User: The target is beta transducin-like protein het-e4s from leotiomyceta: MYERVLEGYEKVLGPEHTSTLNAANNLGILYVDQGRHNEAETMYKRALKGKEKAWGPEHTSTLDTVNNLGILYAYQGDTRRLR
The starting minibinder is: SERIEEIKRLVRLLSFVEFDIELLEEMIEEFKRKKESDDKDKKPIRQTIIENLEKELEELKKQIISIIEELLEELKKLKKQ

Structure prediction before any mutation:
Amino acid sequence: MYERVLEGYEKVLGPEHTSTLNAANNLGILYVDQGRHNEAETMYKRALKGKEKAWGPEHTSTLDTVNNLGILYAYQGDTRRLR
Amino acid sequence: SERIEEIKRLVRLLSFVEFDIELLEEMIEEFKRKKESDDKDKKPIRQTIIENLEKELEELKKQIISIIEELLEELKKLKKQ
């Protein structure tokens, strides 16, 4: 379902548009909730790369995606990576 | 015509944003339900996610209005032709 939103934004607005990047981030959040960790990581990294390019690494939206990637690693249950 | 294609593009975009809003509202509601059963360590994390999703939801609602305004502008130009 949400994959169609991402695809629609990509076609209409382009792959680096703010709406597309936010959709990729949100799809990552859903994938984490579904236990689909590899797919979540792919989406978060895509969103992060685009946001860093658009606003830089310290922008609030970029930092939100960094934080989401950290939450993903915590959900993988790897206590050696508690960050 | 180019104007009609622009109107079609805006209608498609509006549909995607409306669908995004619907799915985001469902996600927020589900995450609020799951927060009730989260342990102490997870509650603050999930609450932060909910708050960020709610901020995005408000921005999407503003985007709907902006798209509708653009669509009305294009329709006025079409009527003048």
Where do they meet?

Advisor: The binder's first helix lies across target Tyr2, Val5, Tyr9 and Val12 and reaches Asp33. Its second helix meets target Asn26, Ile29 and Ile71. Every structure and outcome here is computed, with no experimental confirmation.

User: The first design swaps binder Phe16 to Met and Glu56 to Leu. What happens?

Advisor: Phe16 rests on target Gly8 and Val12, and Glu56 hydrogen-bonds to target Asn26. Predicted binding is greatly reduced, and no reliable pose emerges. Losing either the flat ring or the polar partner could be responsible.

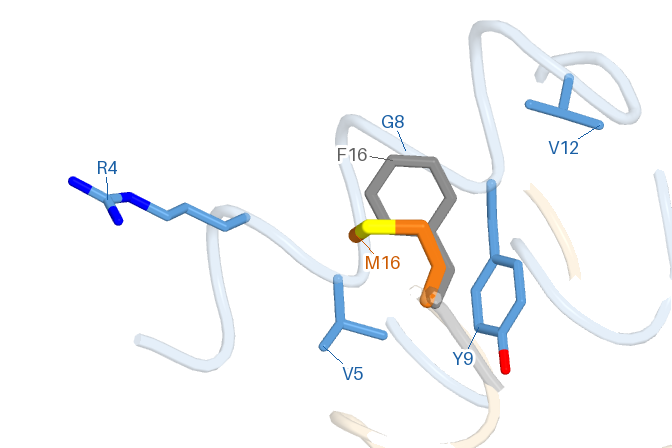
Phe16 to Met, overlaid on the earlier pose near target Gly8 and Val12, with the old side chain gray, the new one orange and target residues blue. Throughout, dashed lines are the polar contacts of just the one model drawn; the text goes by what most predictions agree on, which may be fewer bonds.

User: What about Leu60 to Gln?

Advisor: Leu60, in the second helix, only grazes target Tyr9. Predicted binding is essentially unchanged, so the starting design remains the parent sequence. Glutamine hydrogen-bonds to that tyrosine, perhaps just repaying the cost of shedding water.

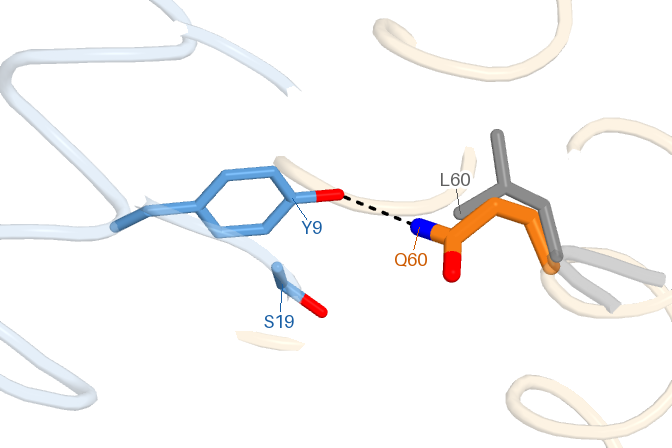
Leu60 to Gln, with target Tyr9 and Ser19.

User: And Leu13 to Asn?

Advisor: Leu13, in the first helix, nestles against target Tyr9, Val12 and Leu13. Computed binding goes down, and the binder's placement becomes uncertain. A small amide probably suits this greasy patch poorly.

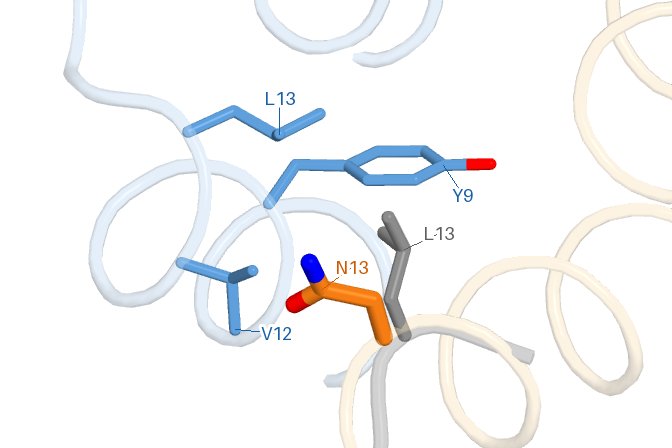
Leu13 to Asn, overlaid on the earlier pose beside target Tyr9, Val12 and Leu13.

User: How does Leu24 to Trp with Glu56 to Lys fare?

Advisor: Both face target Asn26, which Leu24 brushes and Glu56 hydrogen-bonds. This design is a poorer predicted binder, with no dependable pose. The bulky ring or the reversed charge might be to blame.

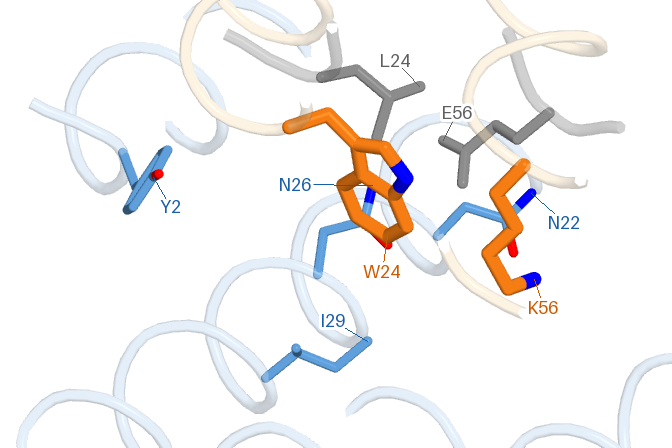
Leu24 to Trp and Glu56 to Lys, with target Tyr2, Asn22, Asn26 and Ile29.

User: What about Asn52 to Gln with Glu56 to Gln?

Advisor: Asn52 scarcely reaches target Asp64, while Glu56, a helical turn along, bonds to target Asn26. Predicted binding is greatly improved, and both swaps enter the parent sequence. Gln52 hydrogen-bonds to target Asn25 and Asn68 and lies against Asp64. Gln56 bonds to target Asn22, and binder Lys55 gains a salt bridge to target Asp64. Amides both donate and accept hydrogen bonds, which likely suits this asparagine-rich surface, though neither swap can be credited alone.

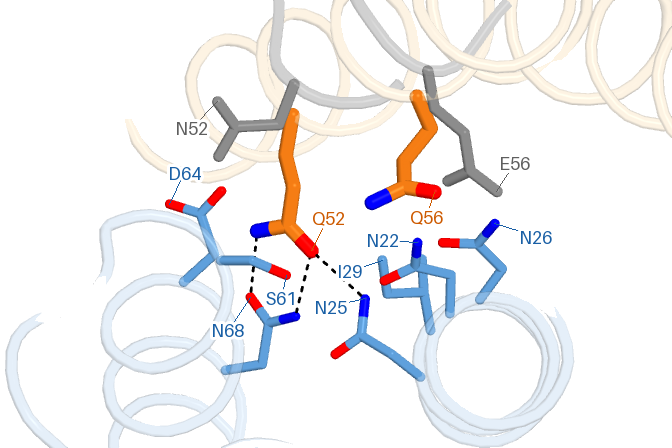
Asn52 to Gln and Glu56 to Gln, with target Asn22, Asn25, Asp64 and Asn68.

User: And Gln52 to Lys with Glu59 to Ser?

Advisor: Gln52 links target Asn25 and Asn68, whereas Glu59 hardly meets target Asn22. Computed binding goes down sharply. Lys52 forms a salt bridge with target Asp64, but the asparagine bonds vanish, as does binder Lys55's bridge. Ser59 makes no lasting contact. The new charge pair seems a poor substitute for that network.

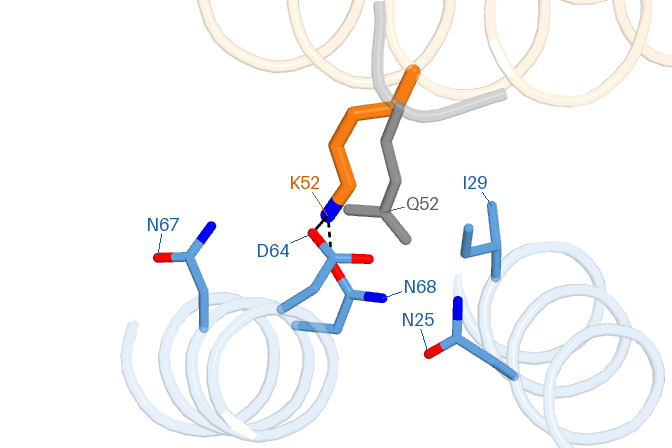
Gln52 to Lys, with target Asn25, Asp64 and Asn68.

User: What does Gln63 to Phe do?

Advisor: Gln63, in the second helix, hydrogen-bonds to target Ser19. The design is a better predicted binder and becomes the parent sequence. The ring settles against target Leu13, binder Phe16 gains contact with target Tyr9, and binder Gln56 shifts its bond to target Asn26. Covering more hydrophobic surface probably outweighs the lost serine bond.

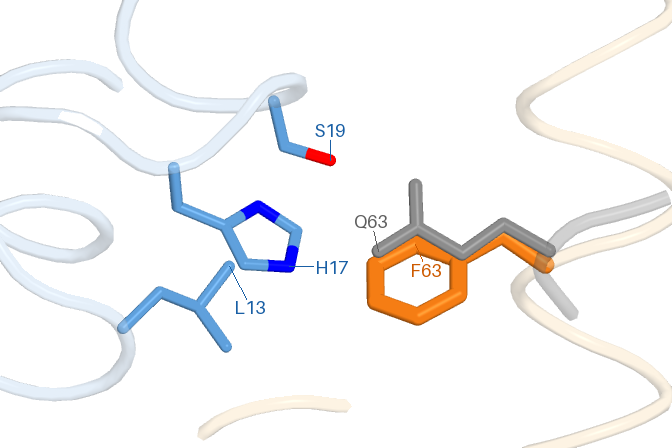
Gln63 to Phe, with target Leu13, His17 and Ser19.

User: And Phe31 to Tyr?

Advisor: Phe31, in the first helix, leans on target Ile29 and Asp33. Predicted binding is about the same, and the swap is not kept. Tyrosine preserves those contacts and hydrogen-bonds to the aspartate, possibly doing little more than water would.

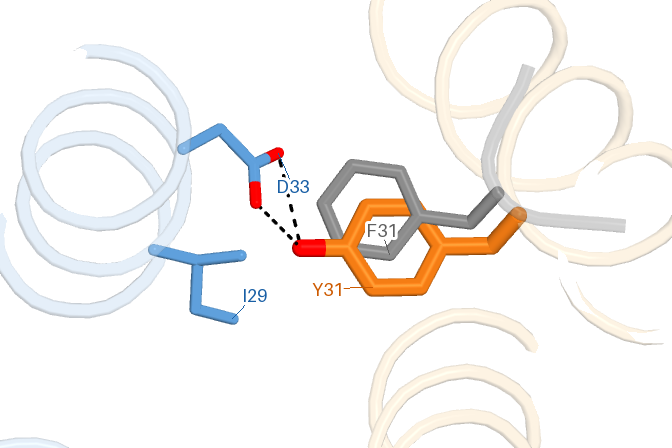
Phe31 to Tyr, with target Ile29 and Asp33.

User: What about Arg9 to Glu with Asp20 to Leu?

Advisor: Arg9 touches target Val12. Asp20, further along the first helix, hydrogen-bonds to target Tyr2 and Tyr9 and sits against Val5. Predicted binding is greatly reduced, leaving no trustworthy pose. Leucine cannot bond to the tyrosine hydroxyls, a plausible cause, although the charge reversal may contribute.

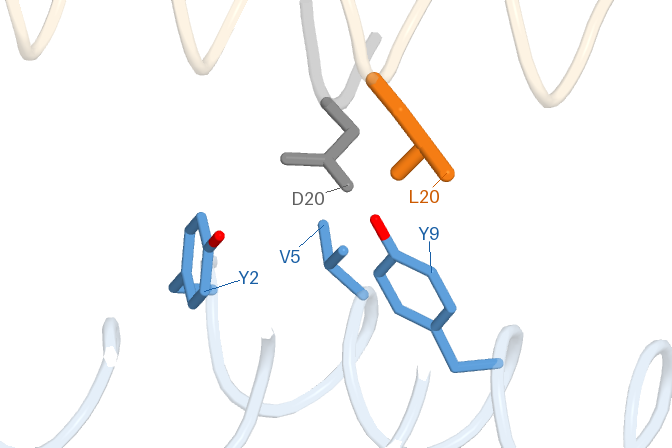
Asp20 to Leu, with target Tyr2, Val5 and Tyr9.

User: How does Ile49 to Lys fare?

Advisor: Ile49, in the second helix, presses against target Ile29. Computed binding goes down. Lysine still reaches that residue, but binder Met27 loses target Ile29 and Leu30, even as binder Leu53 gains contacts. A charge may be unwelcome in this nonpolar cluster.

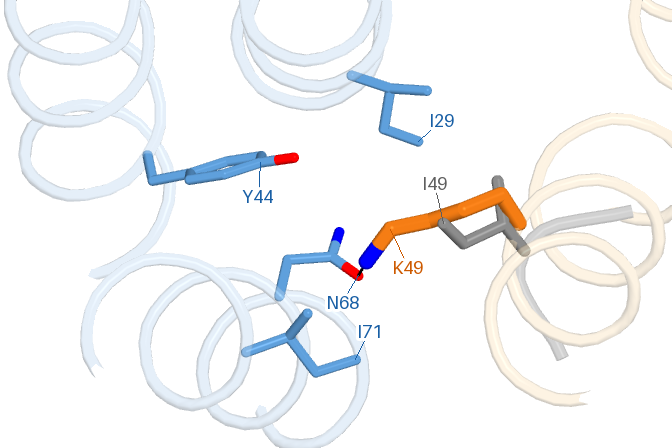
Ile49 to Lys, with target Ile29, Asn68 and Ile71.

User: And Gln56 to Ser?

Advisor: Gln56 touches target Asn22 and bonds to Asn26. Predicted binding holds roughly steady, and glutamine stays. Serine also bonds to target Asn26, suggesting that a small polar group suffices.

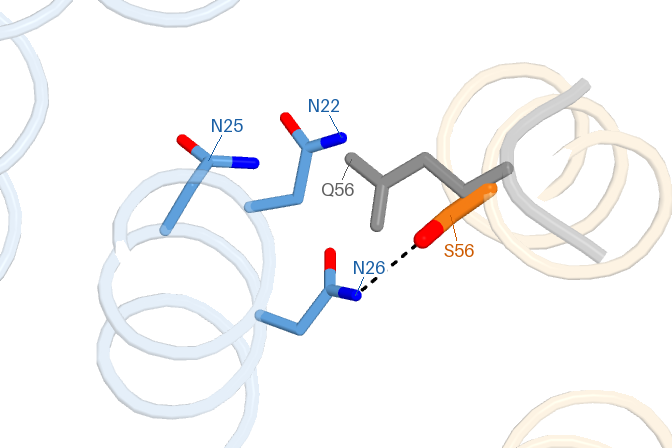
Gln56 to Ser, with target Asn22, Asn25 and Asn26.

User: What if Phe31 to Tyr comes with Glu59 to Ala?

Advisor: Phe31 contacts target Ile29 and Asp33, and Glu59 skims target Asn22. Predicted binding is practically unchanged, so neither swap is kept. Tyr31 bonds to target Asp33 while binder Arg46 loses its salt bridge there. Ala59 has no stable partner, and the glutamate appears dispensable.

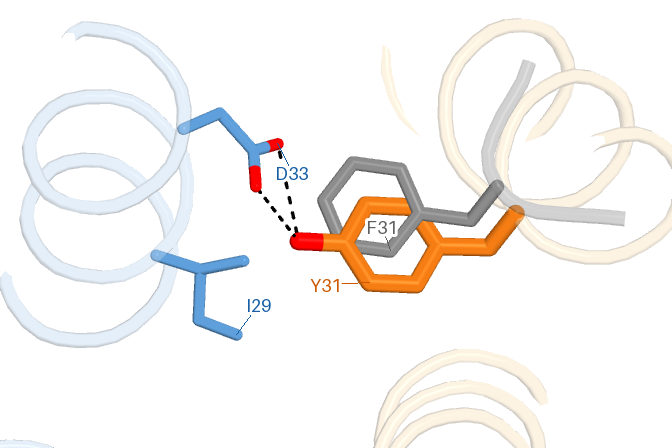
Phe31 to Tyr, beside target Ile29 and Asp33.

User: And Ile49 to Leu?

Advisor: Ile49 rests on target Ile29. Computed binding stays about level, and isoleucine remains. Leucine makes the same contact, so either branched hydrocarbon seems to fit.

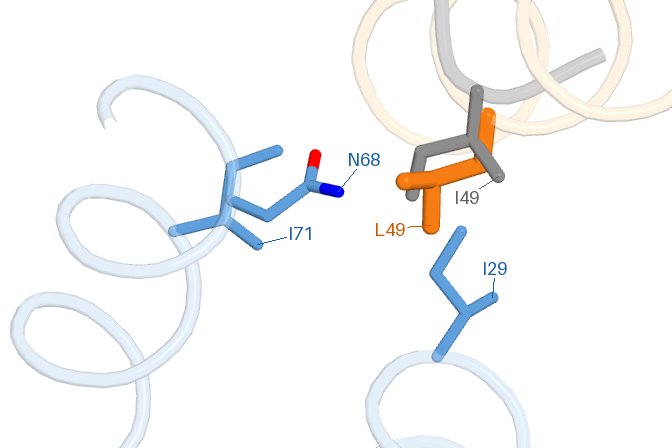
Ile49 to Leu, with target Ile29, Asn68 and Ile71.

User: What about Asp20 to Val with Gln52 to Ser?

Advisor: Asp20 bonds to target Tyr2 and Tyr9, and Gln52 to target Asn25 and Asn68. This is a far poorer predicted binder that cannot be placed reliably. Valine has no polar tip and serine has little reach, so both networks may suffer.

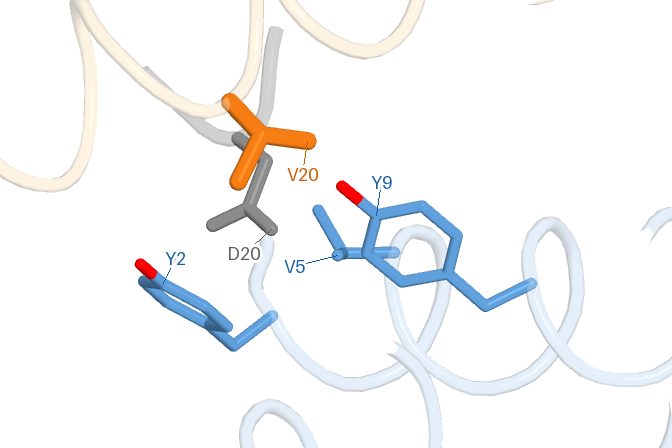
Asp20 to Val, with target Tyr2, Val5 and Tyr9.

User: And Met27 to Gln with Ile45 to Ser?

Advisor: Met27, in the first helix, lies among target Tyr2, Ile29 and Leu30, while Ile45, in the second, meets target Ile71. Computed binding goes down steeply. Both replacements make only glancing contact, so lost hydrophobic packing at either or both positions is the likely cause.

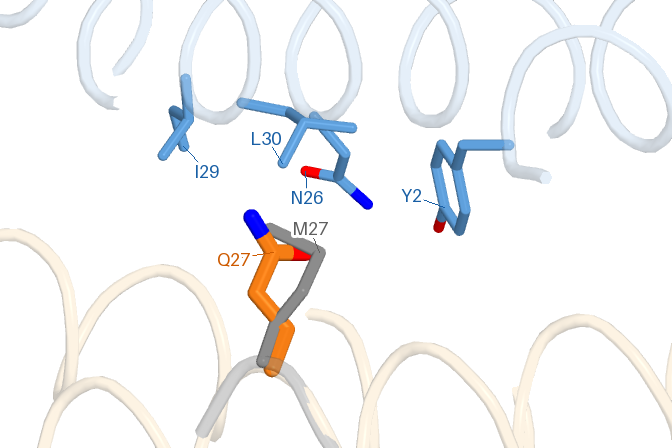
Met27 to Gln, with target Tyr2, Ile29 and Leu30.

User: How does Asp20 to Ile with Leu23 to Phe fare?

Advisor: Asp20 links target Tyr2 and Tyr9, and Leu23 covers target Met1 and Tyr2. Predicted binding is greatly reduced, with the pose unresolved. Lost tyrosine bonds are again suspect, though the larger ring could also crowd the site.

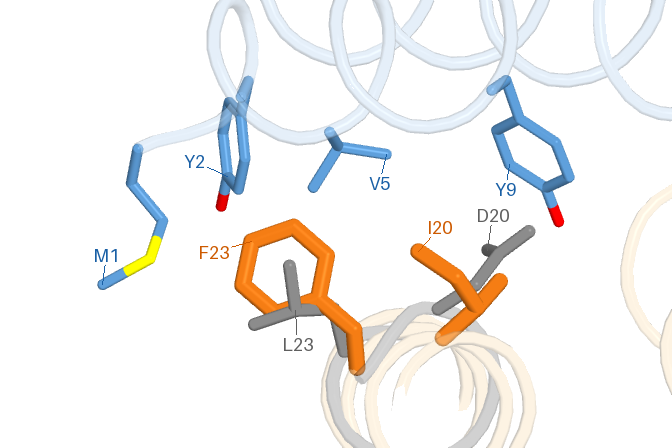
Asp20 to Ile and Leu23 to Phe, with target Met1, Tyr2, Val5 and Tyr9.

User: And Phe19 to Met with Asp20 to Glu?

Advisor: Both touch target Val5, and Asp20 bonds to target Tyr2 and Tyr9. Computed binding goes up, and both swaps join the parent sequence. Met19 still meets the valine, while Glu20 keeps the tyrosine bonds and also bonds to target Asn26, which binder Gln56 releases. Binder Leu24 now rests against target Tyr2 and Asn26. Glutamate's extra reach may explain the gain, but methionine's share cannot be separated.

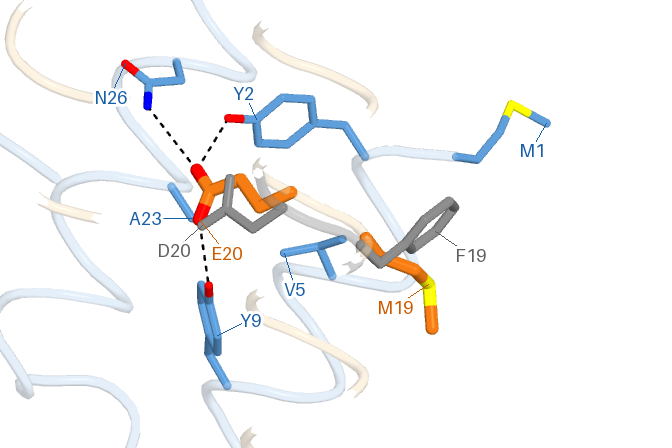
Phe19 to Met and Asp20 to Glu, with target Tyr2, Val5, Tyr9 and Asn26.

User: Which design is best overall?

Advisor: That latest one, a far better predicted binder than the start. It carries Phe19 to Met, Asp20 to Glu, Asn52 to Gln, Glu56 to Gln and Gln63 to Phe: SERIEEIKRLVRLLSFVEMEIELLEEMIEEFKRKKESDDKDKKPIRQTIIEQLEKQLEELKKFIISIIEELLEELKKLKKQ

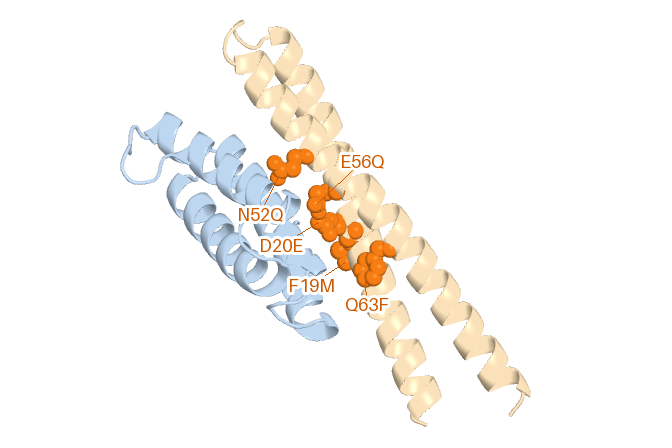
The final complex, with the target pale blue, the binder pale orange and side chains that differ from the start as orange spheres.

User: What does this target want from a binder?

Advisor: The predictions favor polar anchors set within hydrophobic packing. The apparent anchors are a carboxylate at binder position 20, facing target Tyr2 and Tyr9, and glutamine at 52, facing target Asn25 and Asn68. The best combination pairs Glu20 with Met19, and either glutamine or serine serves at binder position 56.

Around these, the predictions favor nonpolar binder side chains: Leu13, Phe16 and Phe63 over the target's Tyr9 to Leu13 patch, Met27, a ring at 31 and isoleucine or leucine at 49 around target Ile29, and Ile45 against target Ile71.

They disfavor asparagine at binder position 13 and lysine at 49. On the evidence of paired swaps only, they also disfavor hydrocarbons at 20, lysine or serine at 52, and polar residues at 27 and 45. An added hydrogen bond, as at 31 or 60, need not improve predicted binding.